Designing a nanobody against ribosomal protein uL18

The target is the bacterial large ribosomal subunit protein uL18.

Target sequence: MAFNKNLRRSRIKRSVRKKISGTDARPRLSVFKSNTGIYAQLIDDLKGHTLAQASSKELGNKANINVSTSKEVGKKLAERAVAGGLTEVVFDRNGYLYHGNVKALAEGAREGGLKF

Starting nanobody, numbered sequentially along the chain: EVQLVESGGGLVQPGGSLTLSCAASGFTFSDYTMAWYRQAPGKKRELVAGITSSGITNYMDSVKGRFTISRDNAKNSVYLQMNSLRAEDTAVYYCAARRYSNLNRQYWGQGTLVTVSS

Computed backbone of the complex, before any changes:
């Protein structure tokens, strides 16, 4: 006899977070925001290297963090990447929503020649 | 001491060809990405072509199909084959090197002049 009124398998969905991984051919463009700056890095996760970086700090001491400065950060990073022979990247919004300054940074990177 | 020495520039007619060379010393060549830039009078220096340490290439749109970048790690050299040259290709061409693990810093050569005269 196998009646079991309370057997319900709760569906445990474990969302395996898809890891974004950067390589020599398609490095990872990672975005980070703080209260005082917006930052972008190109990362080769296989070799453990940060290949390039750019930040709002480069735009001047205490530069405002807004859409315009975020776009320039993305553009500067892209220019460095393209100069190093890298045009394809994997964009990592690092858990931020894709709008505002993060979106502006991504648009600047595309204007600077990156594809993603 | 890092040195990049360009050669191969000169005067050429439209439609002609030139090969630029850049000899590198003072660093482990295979650790560096290499690039060619150019600067025409009154214009900003612009990236023409790049090649990574692993041989991945990229080109500006206006030179695709006409220019070929290559490298020879045994000779510590990078080359730019320029075909179907046009007047707008007239510029000083610069070799540049960036370490793969630090693309923010670059080294420059002294430049070689390419003149395409109609």
């Amino acid at each position: 006899m196998a009646f079991n009124k309370n057997l319900r398998r709760s569906r445990i969905k474990r969302s395996v977070r898809k890891k974004i991984s950067g390589t020599d051919a398609r490095p990872r463009l990672s975005v980070f925001k703080s209260n005082t700056g917006i930052y972008a890095q190109l990362i080769d996760d296989l070799k453990g290297h940060t290949l390039a970086q750019a930040s709002s700090k480069e735009l001047g001491n205490k530069a405002n963090i807004n859409v315009s400065t975020s776009k320039e950060v993305g553009k500067k990073l892209a220019e460095r990447a393209v100069a190093g022979g890298l045009t394809e990247v994997v964009f990592d919004r690092n858990g931020y929503l894709y709008h505002g300054n993060v979106k502006a940074l991504a648009e600047g990177a595309r204007e600077g020649g990156l594809k993603f | 001491e890092v040195q990049l020495v360009e050669s191969g520039g000169g005067l050429v007619q439209p439609g002609g060809s030139l090969t630029l060379s850049c000899a590198a010393s003072g660093f482990t060549f295979s650790d560096y990405t290499m690039a060619w830039y150019r600067q025409a009078p009154g214009k900003k220096r612009e990236l023409v072509a790049g090649i990574t340490s692993s041989g991945i290439t990229n080109y500006m749109d206006s030179v695709k199909g006409r220019f070929t970048i290559s490298r020879d790690n045994a000779k510590n050299s990078v080359y730019l084959q320029m075909n179907s040259l046009r007047a707008e290709d007239t510029a000083v061409y610069y070799c540049a090197a960036r370490r793969y693990s630090n693309l923010n810093r670059q080294y420059w050569g002294q430049g070689t002049l390419v003149t395409v005269s109609s």

Every structure and every effect on binding described here comes from computation, not experiment.

Problem: The binder's Thr33, in CDR1, rests on target Gly84, and its Ser101, in CDR3, on target His49. Is a variant with T33I and S101R predicted to bind worse than the starting design?

Solution: Yes, it is worse. No reliable pose emerges, and the two effects cannot be separated. The start remains the working design.

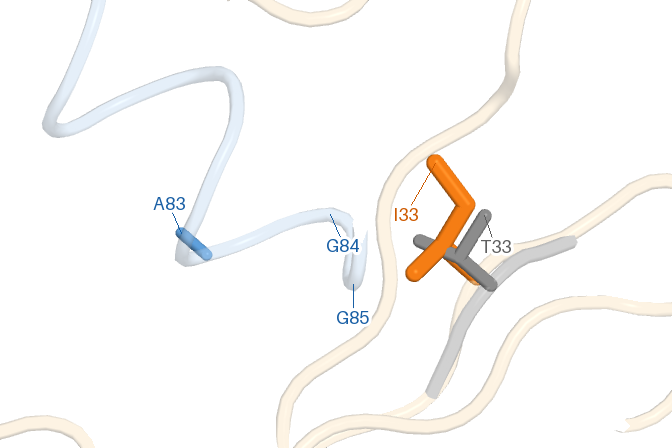
T33I overlaid on the earlier pose near target Ala83, Gly84 and Gly85, with the old side chain gray, the new one orange and target residues blue. The close-ups each come from a single predicted structure, whose polar contacts are dashed; only those that persist from model to model count as bonds in the text.

Problem: The binder's Asn104, in CDR3, hydrogen-bonds to the backbone of target Gln53 and lies against Gln53 and Arg80. Does N104L gain or lose affinity?

Solution: It loses much of its predicted affinity, and its placement is uncertain. Leucine is similar in size, but its side chain cannot form hydrogen bonds, which probably explains the loss.

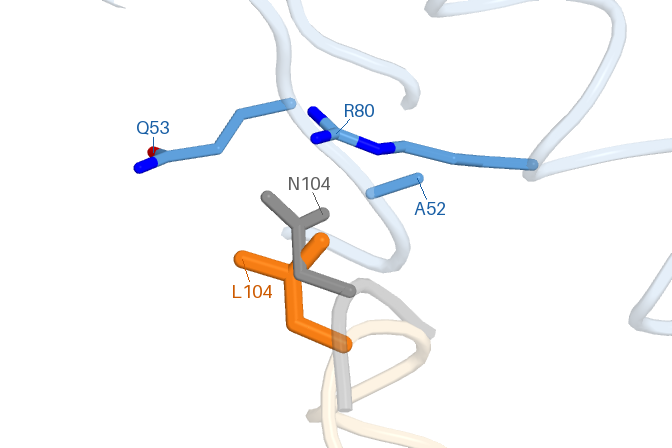
N104L beside target Ala52, Gln53 and Arg80.

Problem: In the binder's CDR3, Ser101 meets target His49, while Asn102 only grazes target Leu51. Would S101H with N102V hold the target more firmly?

Solution: No, far less firmly in the prediction, with no dependable pose. Histidine's bulk or valine's branching might disturb the loop.

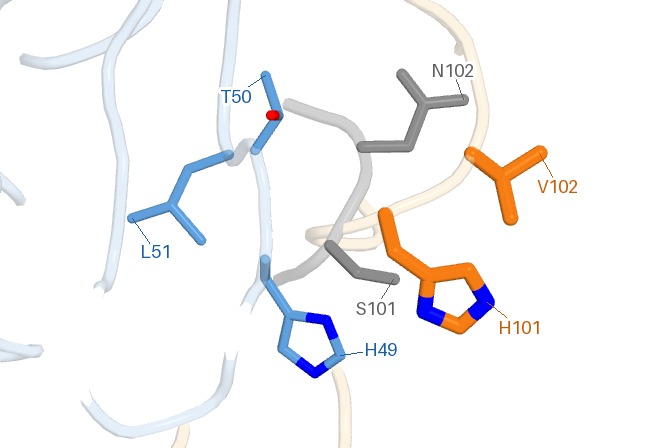
S101H and N102V overlaid on the earlier pose near target His49, Thr50 and Leu51.

Problem: The binder's Ile56, in CDR2, has no lasting target contact. Its Tyr100, in CDR3, lies against target Asp24 and Leu51 and hydrogen-bonds to Asp44. How would I56T with Y100R change the interaction?

Solution: The pair is predicted to strengthen it, and both replacements enter the working design. Arg100 forms a salt bridge with target Asp24, hydrogen-bonds to its backbone and touches Leu86. Binder Thr33 gains a hydrogen bond to the target's Gly84 backbone, although contacts from binder Leu47, Thr52 and Ser101 are lost. Since Thr56 makes no stable contact, pairing a positive side chain with the aspartate is the likelier cause, though it is not tested alone.

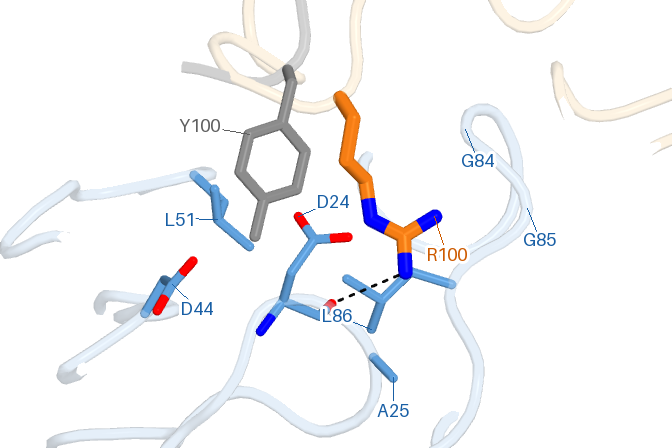
Y100R among target Asp24, Asp44, Leu51 and Leu86.

Problem: The binder's Arg100 now holds target Asp24. Its Leu103, also in CDR3, shares a backbone-to-backbone hydrogen bond with target Leu51 and nestles against Leu51 and Ala52. What is the binding consequence of R100S with L103I?

Solution: Predicted binding is greatly reduced, and the pose is unresolved. Serine lacks arginine's reach and charge, while isoleucine's branching might strain the backbone pairing. Either could be responsible.

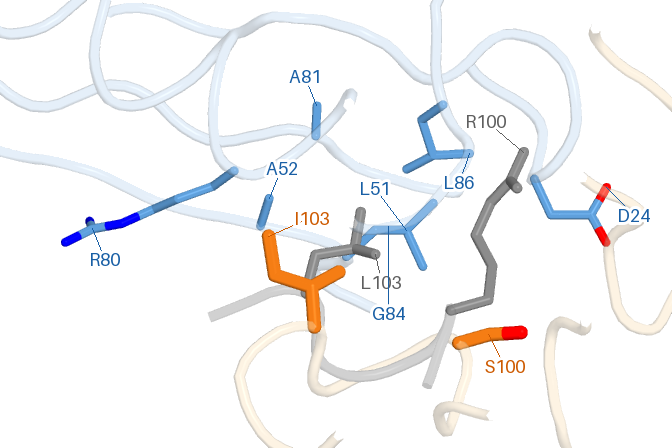
R100S and L103I near target Asp24, Leu51, Ala52 and Leu86.

Problem: Binder Ser101 now only brushes target Thr50 and Leu51, while binder Leu103 covers target Leu51 and Ala52. Is a variant with S101F and L103A worse than the working design?

Solution: Yes, it is predicted to bind far worse and cannot be placed reliably. Alanine probably gives up hydrophobic packing, and phenylalanine may crowd the loop.

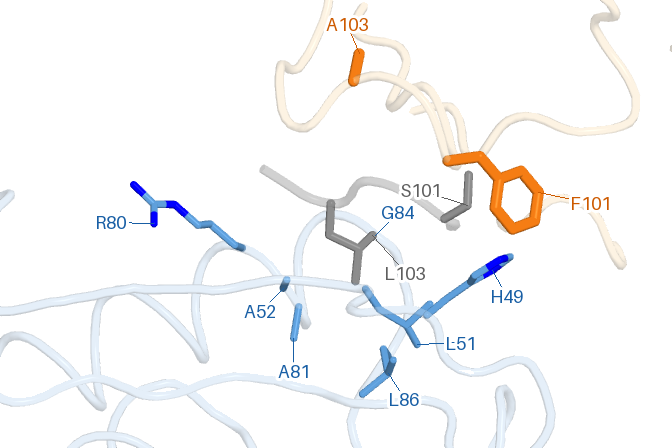
S101F and L103A overlaid on the earlier pose near target His49, Leu51 and Ala52.

Problem: Binder Thr33 hydrogen-bonds to the target's Gly84 backbone, and binder Arg100 pairs with target Asp24. Does T33S with R100Y gain or lose affinity?

Solution: It loses predicted affinity. Ser33 keeps threonine's contacts. Tyr100 regains the hydrogen bond to target Asp44 and touches Asp24, Leu51 and Leu86, but the salt bridge and backbone hydrogen bond to Asp24 are gone. That exchange is the likelier cost.

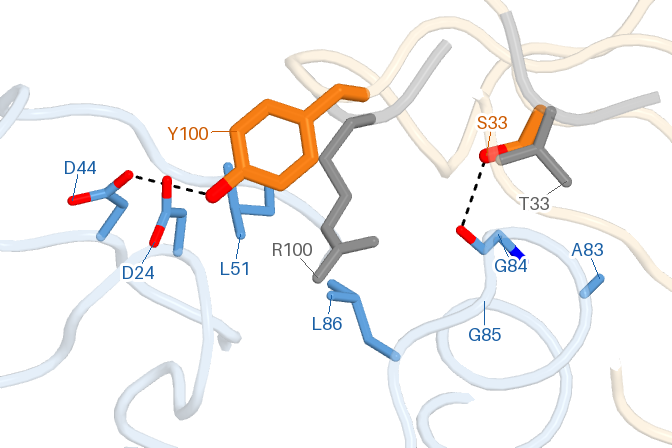
T33S and R100Y near target Asp24, Asp44, Gly84 and Leu86.

Problem: Binder Thr52, in CDR2, skims target Gly84 and Gly85, much as binder Ser101 skims target Thr50 and Leu51. Would T52R with S101P leave the target more firmly bound?

Solution: No, the modelled hold is less firm. Arg52 hydrogen-bonds to the target's Gly85 backbone and Pro101 meets target His49, but binder Asn104 loses touch with target Arg80. New contacts need not mean improvement, perhaps here because proline constrains the loop.

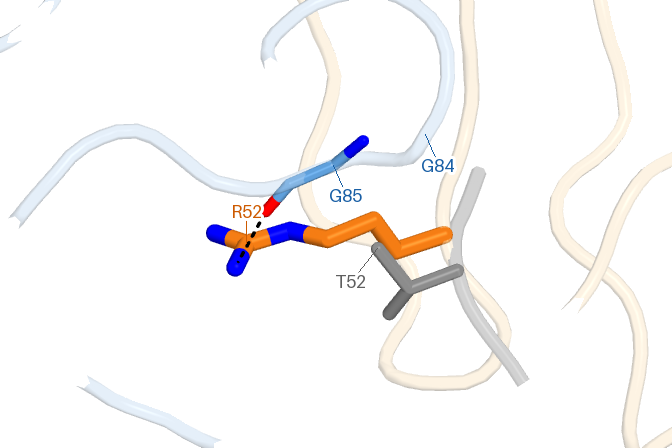
T52R beside target Gly84 and Gly85.

Problem: The binder's Leu103 and Asn104 hydrogen-bond to the backbone of a target strand, at Leu51 and Gln53. What does L103T with N104R mean for binding?

Solution: Computed binding is sharply reduced, with no trustworthy pose. Threonine offers less hydrophobic surface and arginine is much longer than asparagine, so both may fit the strand poorly.

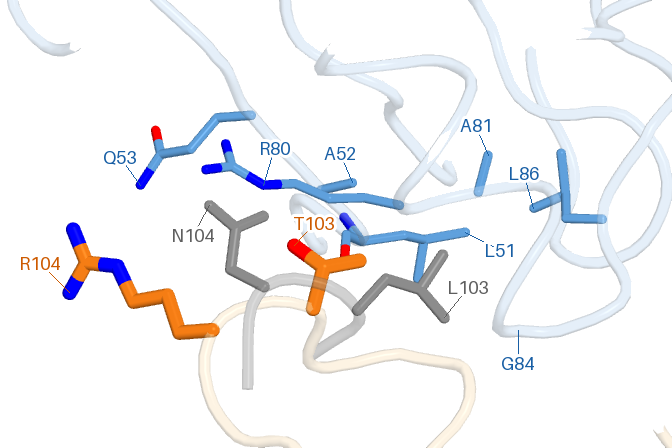
L103T and N104R overlaid on the earlier pose near target Leu51, Ala52, Gln53 and Arg80.

Problem: Binder Asn104 bonds to the target's Gln53 backbone and touches its positively charged Arg80. Is N104D worse at binding than the working design?

Solution: Yes, far worse by prediction, and the pose is uncertain. Aspartate keeps the shape but cannot donate a side-chain hydrogen bond. This suggests that the amide matters more than any attraction to the nearby arginine.

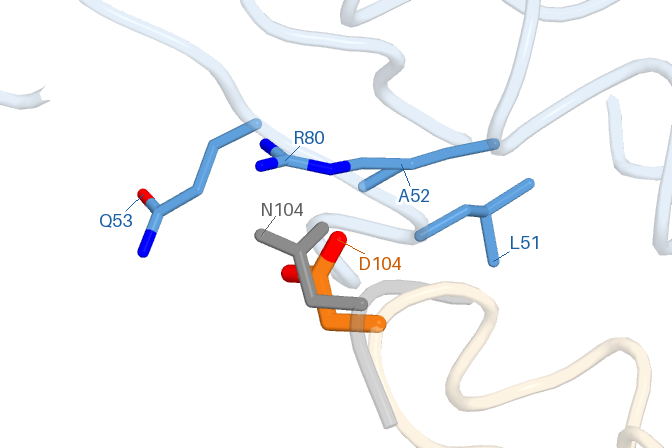
N104D near target Leu51, Ala52, Gln53 and Arg80.

Problem: Besides making its hydrogen bond, binder Asn104 presses against target Gln53 and Arg80. Does N104Y gain or lose affinity?

Solution: It loses heavily in predicted affinity, and no convincing pose is found. Tyrosine can donate a hydrogen bond, but its ring probably puts the donor too far out.

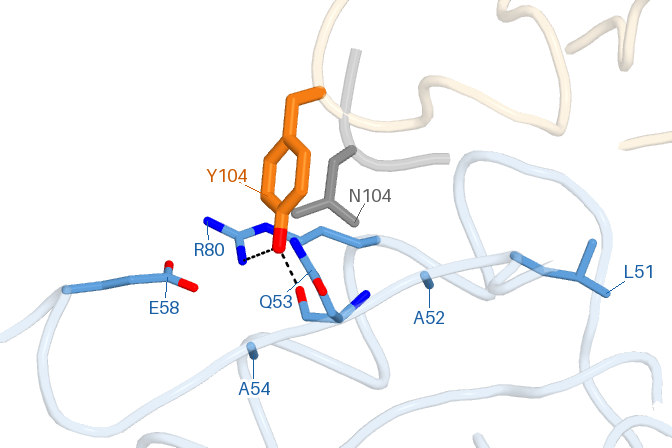
N104Y near target Gln53, Ala54, Glu58 and Arg80.

Problem: The binder's Thr33 and Asn104 bond to the target backbone at Gly84 and Gln53, respectively. Would T33Y with N104K give a firmer hold?

Solution: No, the expected hold is far weaker, with no settled placement. Both new side chains may be too long for such close approaches to the backbone.

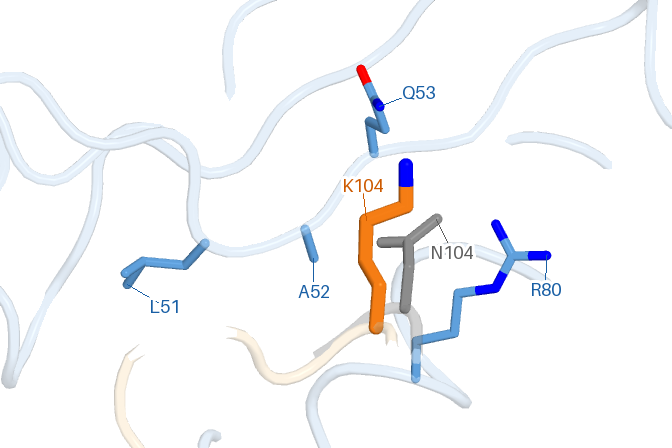
N104K overlaid on the earlier pose near target Ala52, Gln53 and Arg80.

Problem: Binder Arg98, in CDR3, leans on Ala83 in a target helix, while binder Arg100 engages target Asp24 and Leu86. How would R98F with R100Y change the interaction?

Solution: It is predicted to weaken greatly, leaving no reliable contacts to inspect. Earlier designs keep a pose with Tyr100, so the rigid ring of Phe98, or the combination, may be the difficulty.

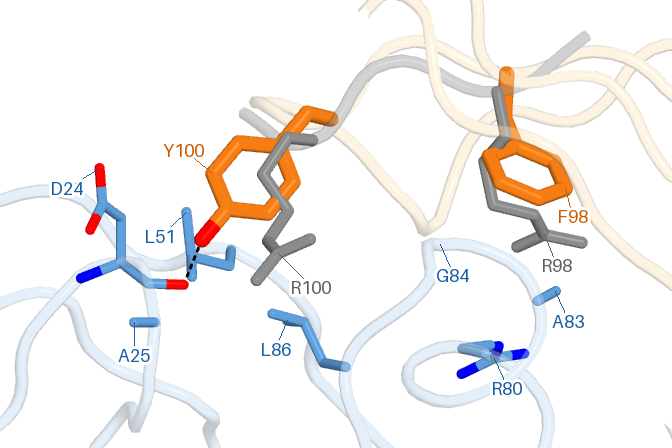
R98F and R100Y near target Asp24, Ala83, Gly84 and Leu86.

Problem: Binder Arg98 rests on target Ala83, which its CDR3 neighbour Gln106 only just reaches. What is the binding consequence of R98I with Q106P?

Solution: Predicted binding is enhanced, and both replacements join the working design. Ile98 covers target Ala83 and Gly84, and the binder's framework Leu47 regains contact with Ala83. The gain comes even though binder Arg100 loses its salt bridge and Asn104 its contact with target Arg80. A compact hydrophobic side chain plausibly suits these small helix residues, although Pro106, with no lasting contact, could help by stiffening the loop.

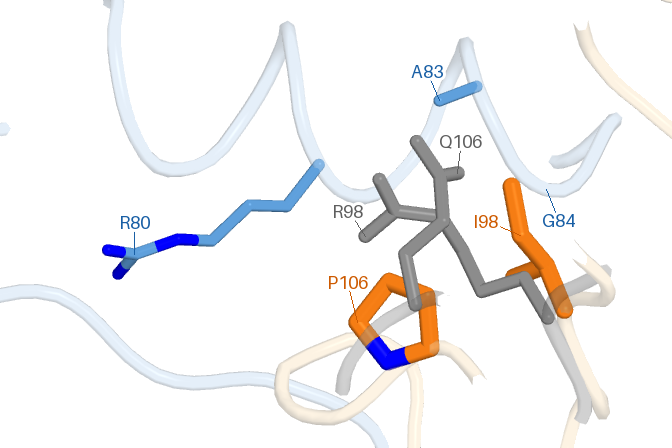
R98I and Q106P near target Arg80, Ala83 and Gly84.

Problem: Binder Arg100 still hydrogen-bonds to the backbone of target Asp24 and touches Leu86. Is R100L worse at binding than the working design?

Solution: Yes, it is predicted to be far worse. Leu100 sits against target Asp24 and Leu86, and binder Asn104 recovers target Arg80, but the hydrogen bond to Asp24 disappears. Packing alone apparently cannot replace arginine's polar, charged tip.

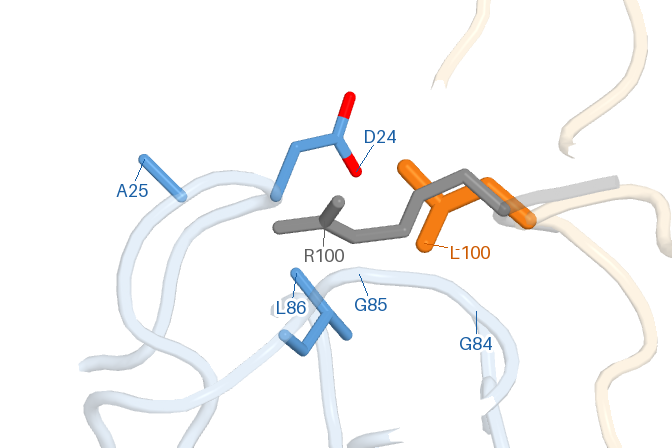
R100L near target Asp24, Ala25 and Leu86.

Problem: The binder's Thr33 and Arg100 bond to the target backbone at Gly84 and Asp24. Would T33D with R100Q bind more firmly?

Solution: No, far less firmly in the model, and without a clear pose. Aspartate may be repelled by backbone oxygens at the end of the target helix, while glutamine gives up arginine's charge and some reach.

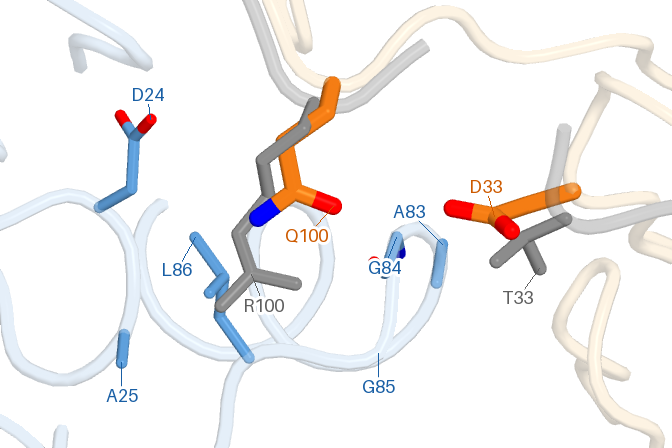
T33D and R100Q near target Asp24, Gly84 and Leu86.

Problem: Binder Arg100 contacts target Asp24 and Leu86, while binder Asn104 lies along target Ala52 and bonds to the Gln53 backbone. Does R100Y with N104L gain or lose affinity?

Solution: It suffers a large predicted loss, and its position is unresolved. N104L was very damaging alone in the starting design, so the missing amide may be explanation enough.

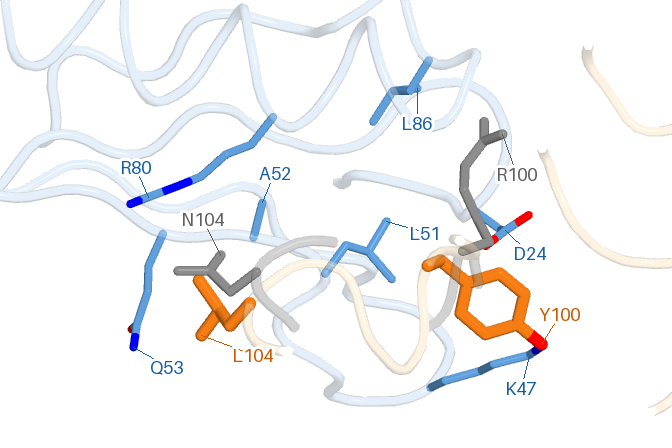
R100Y and N104L overlaid on the earlier pose near target Asp24, Ala52, Gln53 and Leu86.

Problem: Binder Thr33 touches target Gly84 and hydrogen-bonds to its backbone. Would T33S alone leave the target more firmly bound?

Solution: Yes, more firmly by prediction, and the replacement is kept. Ser33 still touches Gly84 but loses the hydrogen bond. Meanwhile binder Arg100 recovers its salt bridge with target Asp24, and binder Leu47 and Leu103 reach target Glu79 and Arg80, respectively. Removing a methyl group may let the interface settle. This also points to R100Y as the liability when the two were paired, though the working design differed then.

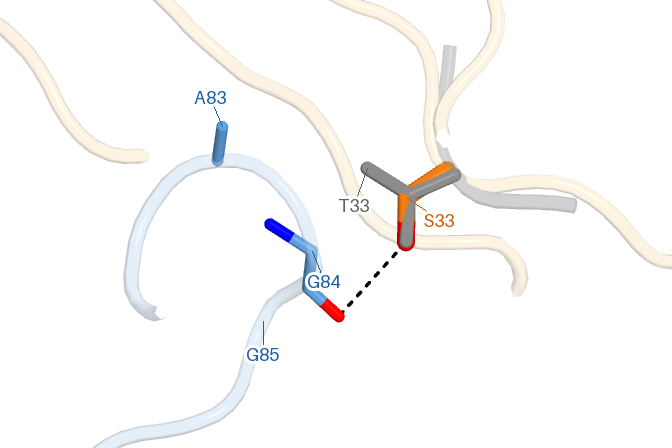
T33S beside target Ala83, Gly84 and Gly85.

The best design carries T33S, I56T, R98I, Y100R and Q106P. It is predicted to bind far better than the start, and its interface is modelled with confidence.

Final sequence: EVQLVESGGGLVQPGGSLTLSCAASGFTFSDYSMAWYRQAPGKKRELVAGITSSGTTNYMDSVKGRFTISRDNAKNSVYLQMNSLRAEDTAVYYCAAIRRSNLNRPYWGQGTLVTVSS

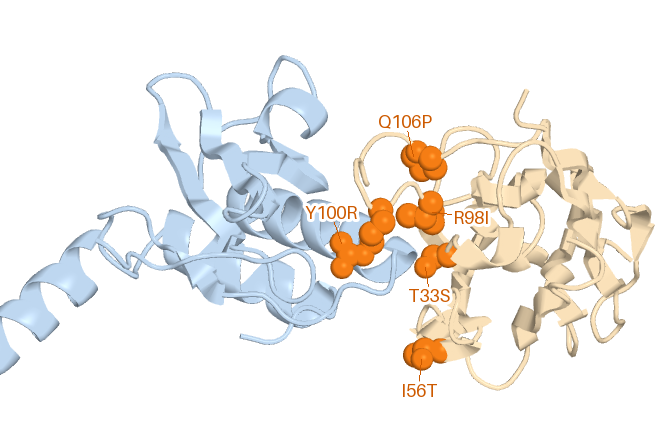
The final complex, with the target pale blue, the binder pale orange and side chains that differ from the start as orange spheres.

What, then, does this target want? The predictions favor a CDR3 that grips the target strand from Leu51 to Gln53, with binder Leu103 providing backbone pairing and hydrophobic packing, and Asn104 a short, neutral hydrogen-bond donor. They favor arginine at binder position 100, long and positive enough to engage target Asp24. Against the helix end at target Ala83 and Gly84, they prefer a small serine at binder position 33 and an aliphatic isoleucine at 98, the latter tested only alongside Pro106. Binder Leu47 and Asn58 add support along that helix.

The predictions argue most directly against replacing binder Asn104 or making position 100 purely hydrophobic. Less certainly, because these replacements came in pairs, they discourage changing Leu103, putting bulk or negative charge at 33, an aromatic ring at 98, or large residues or proline at 101.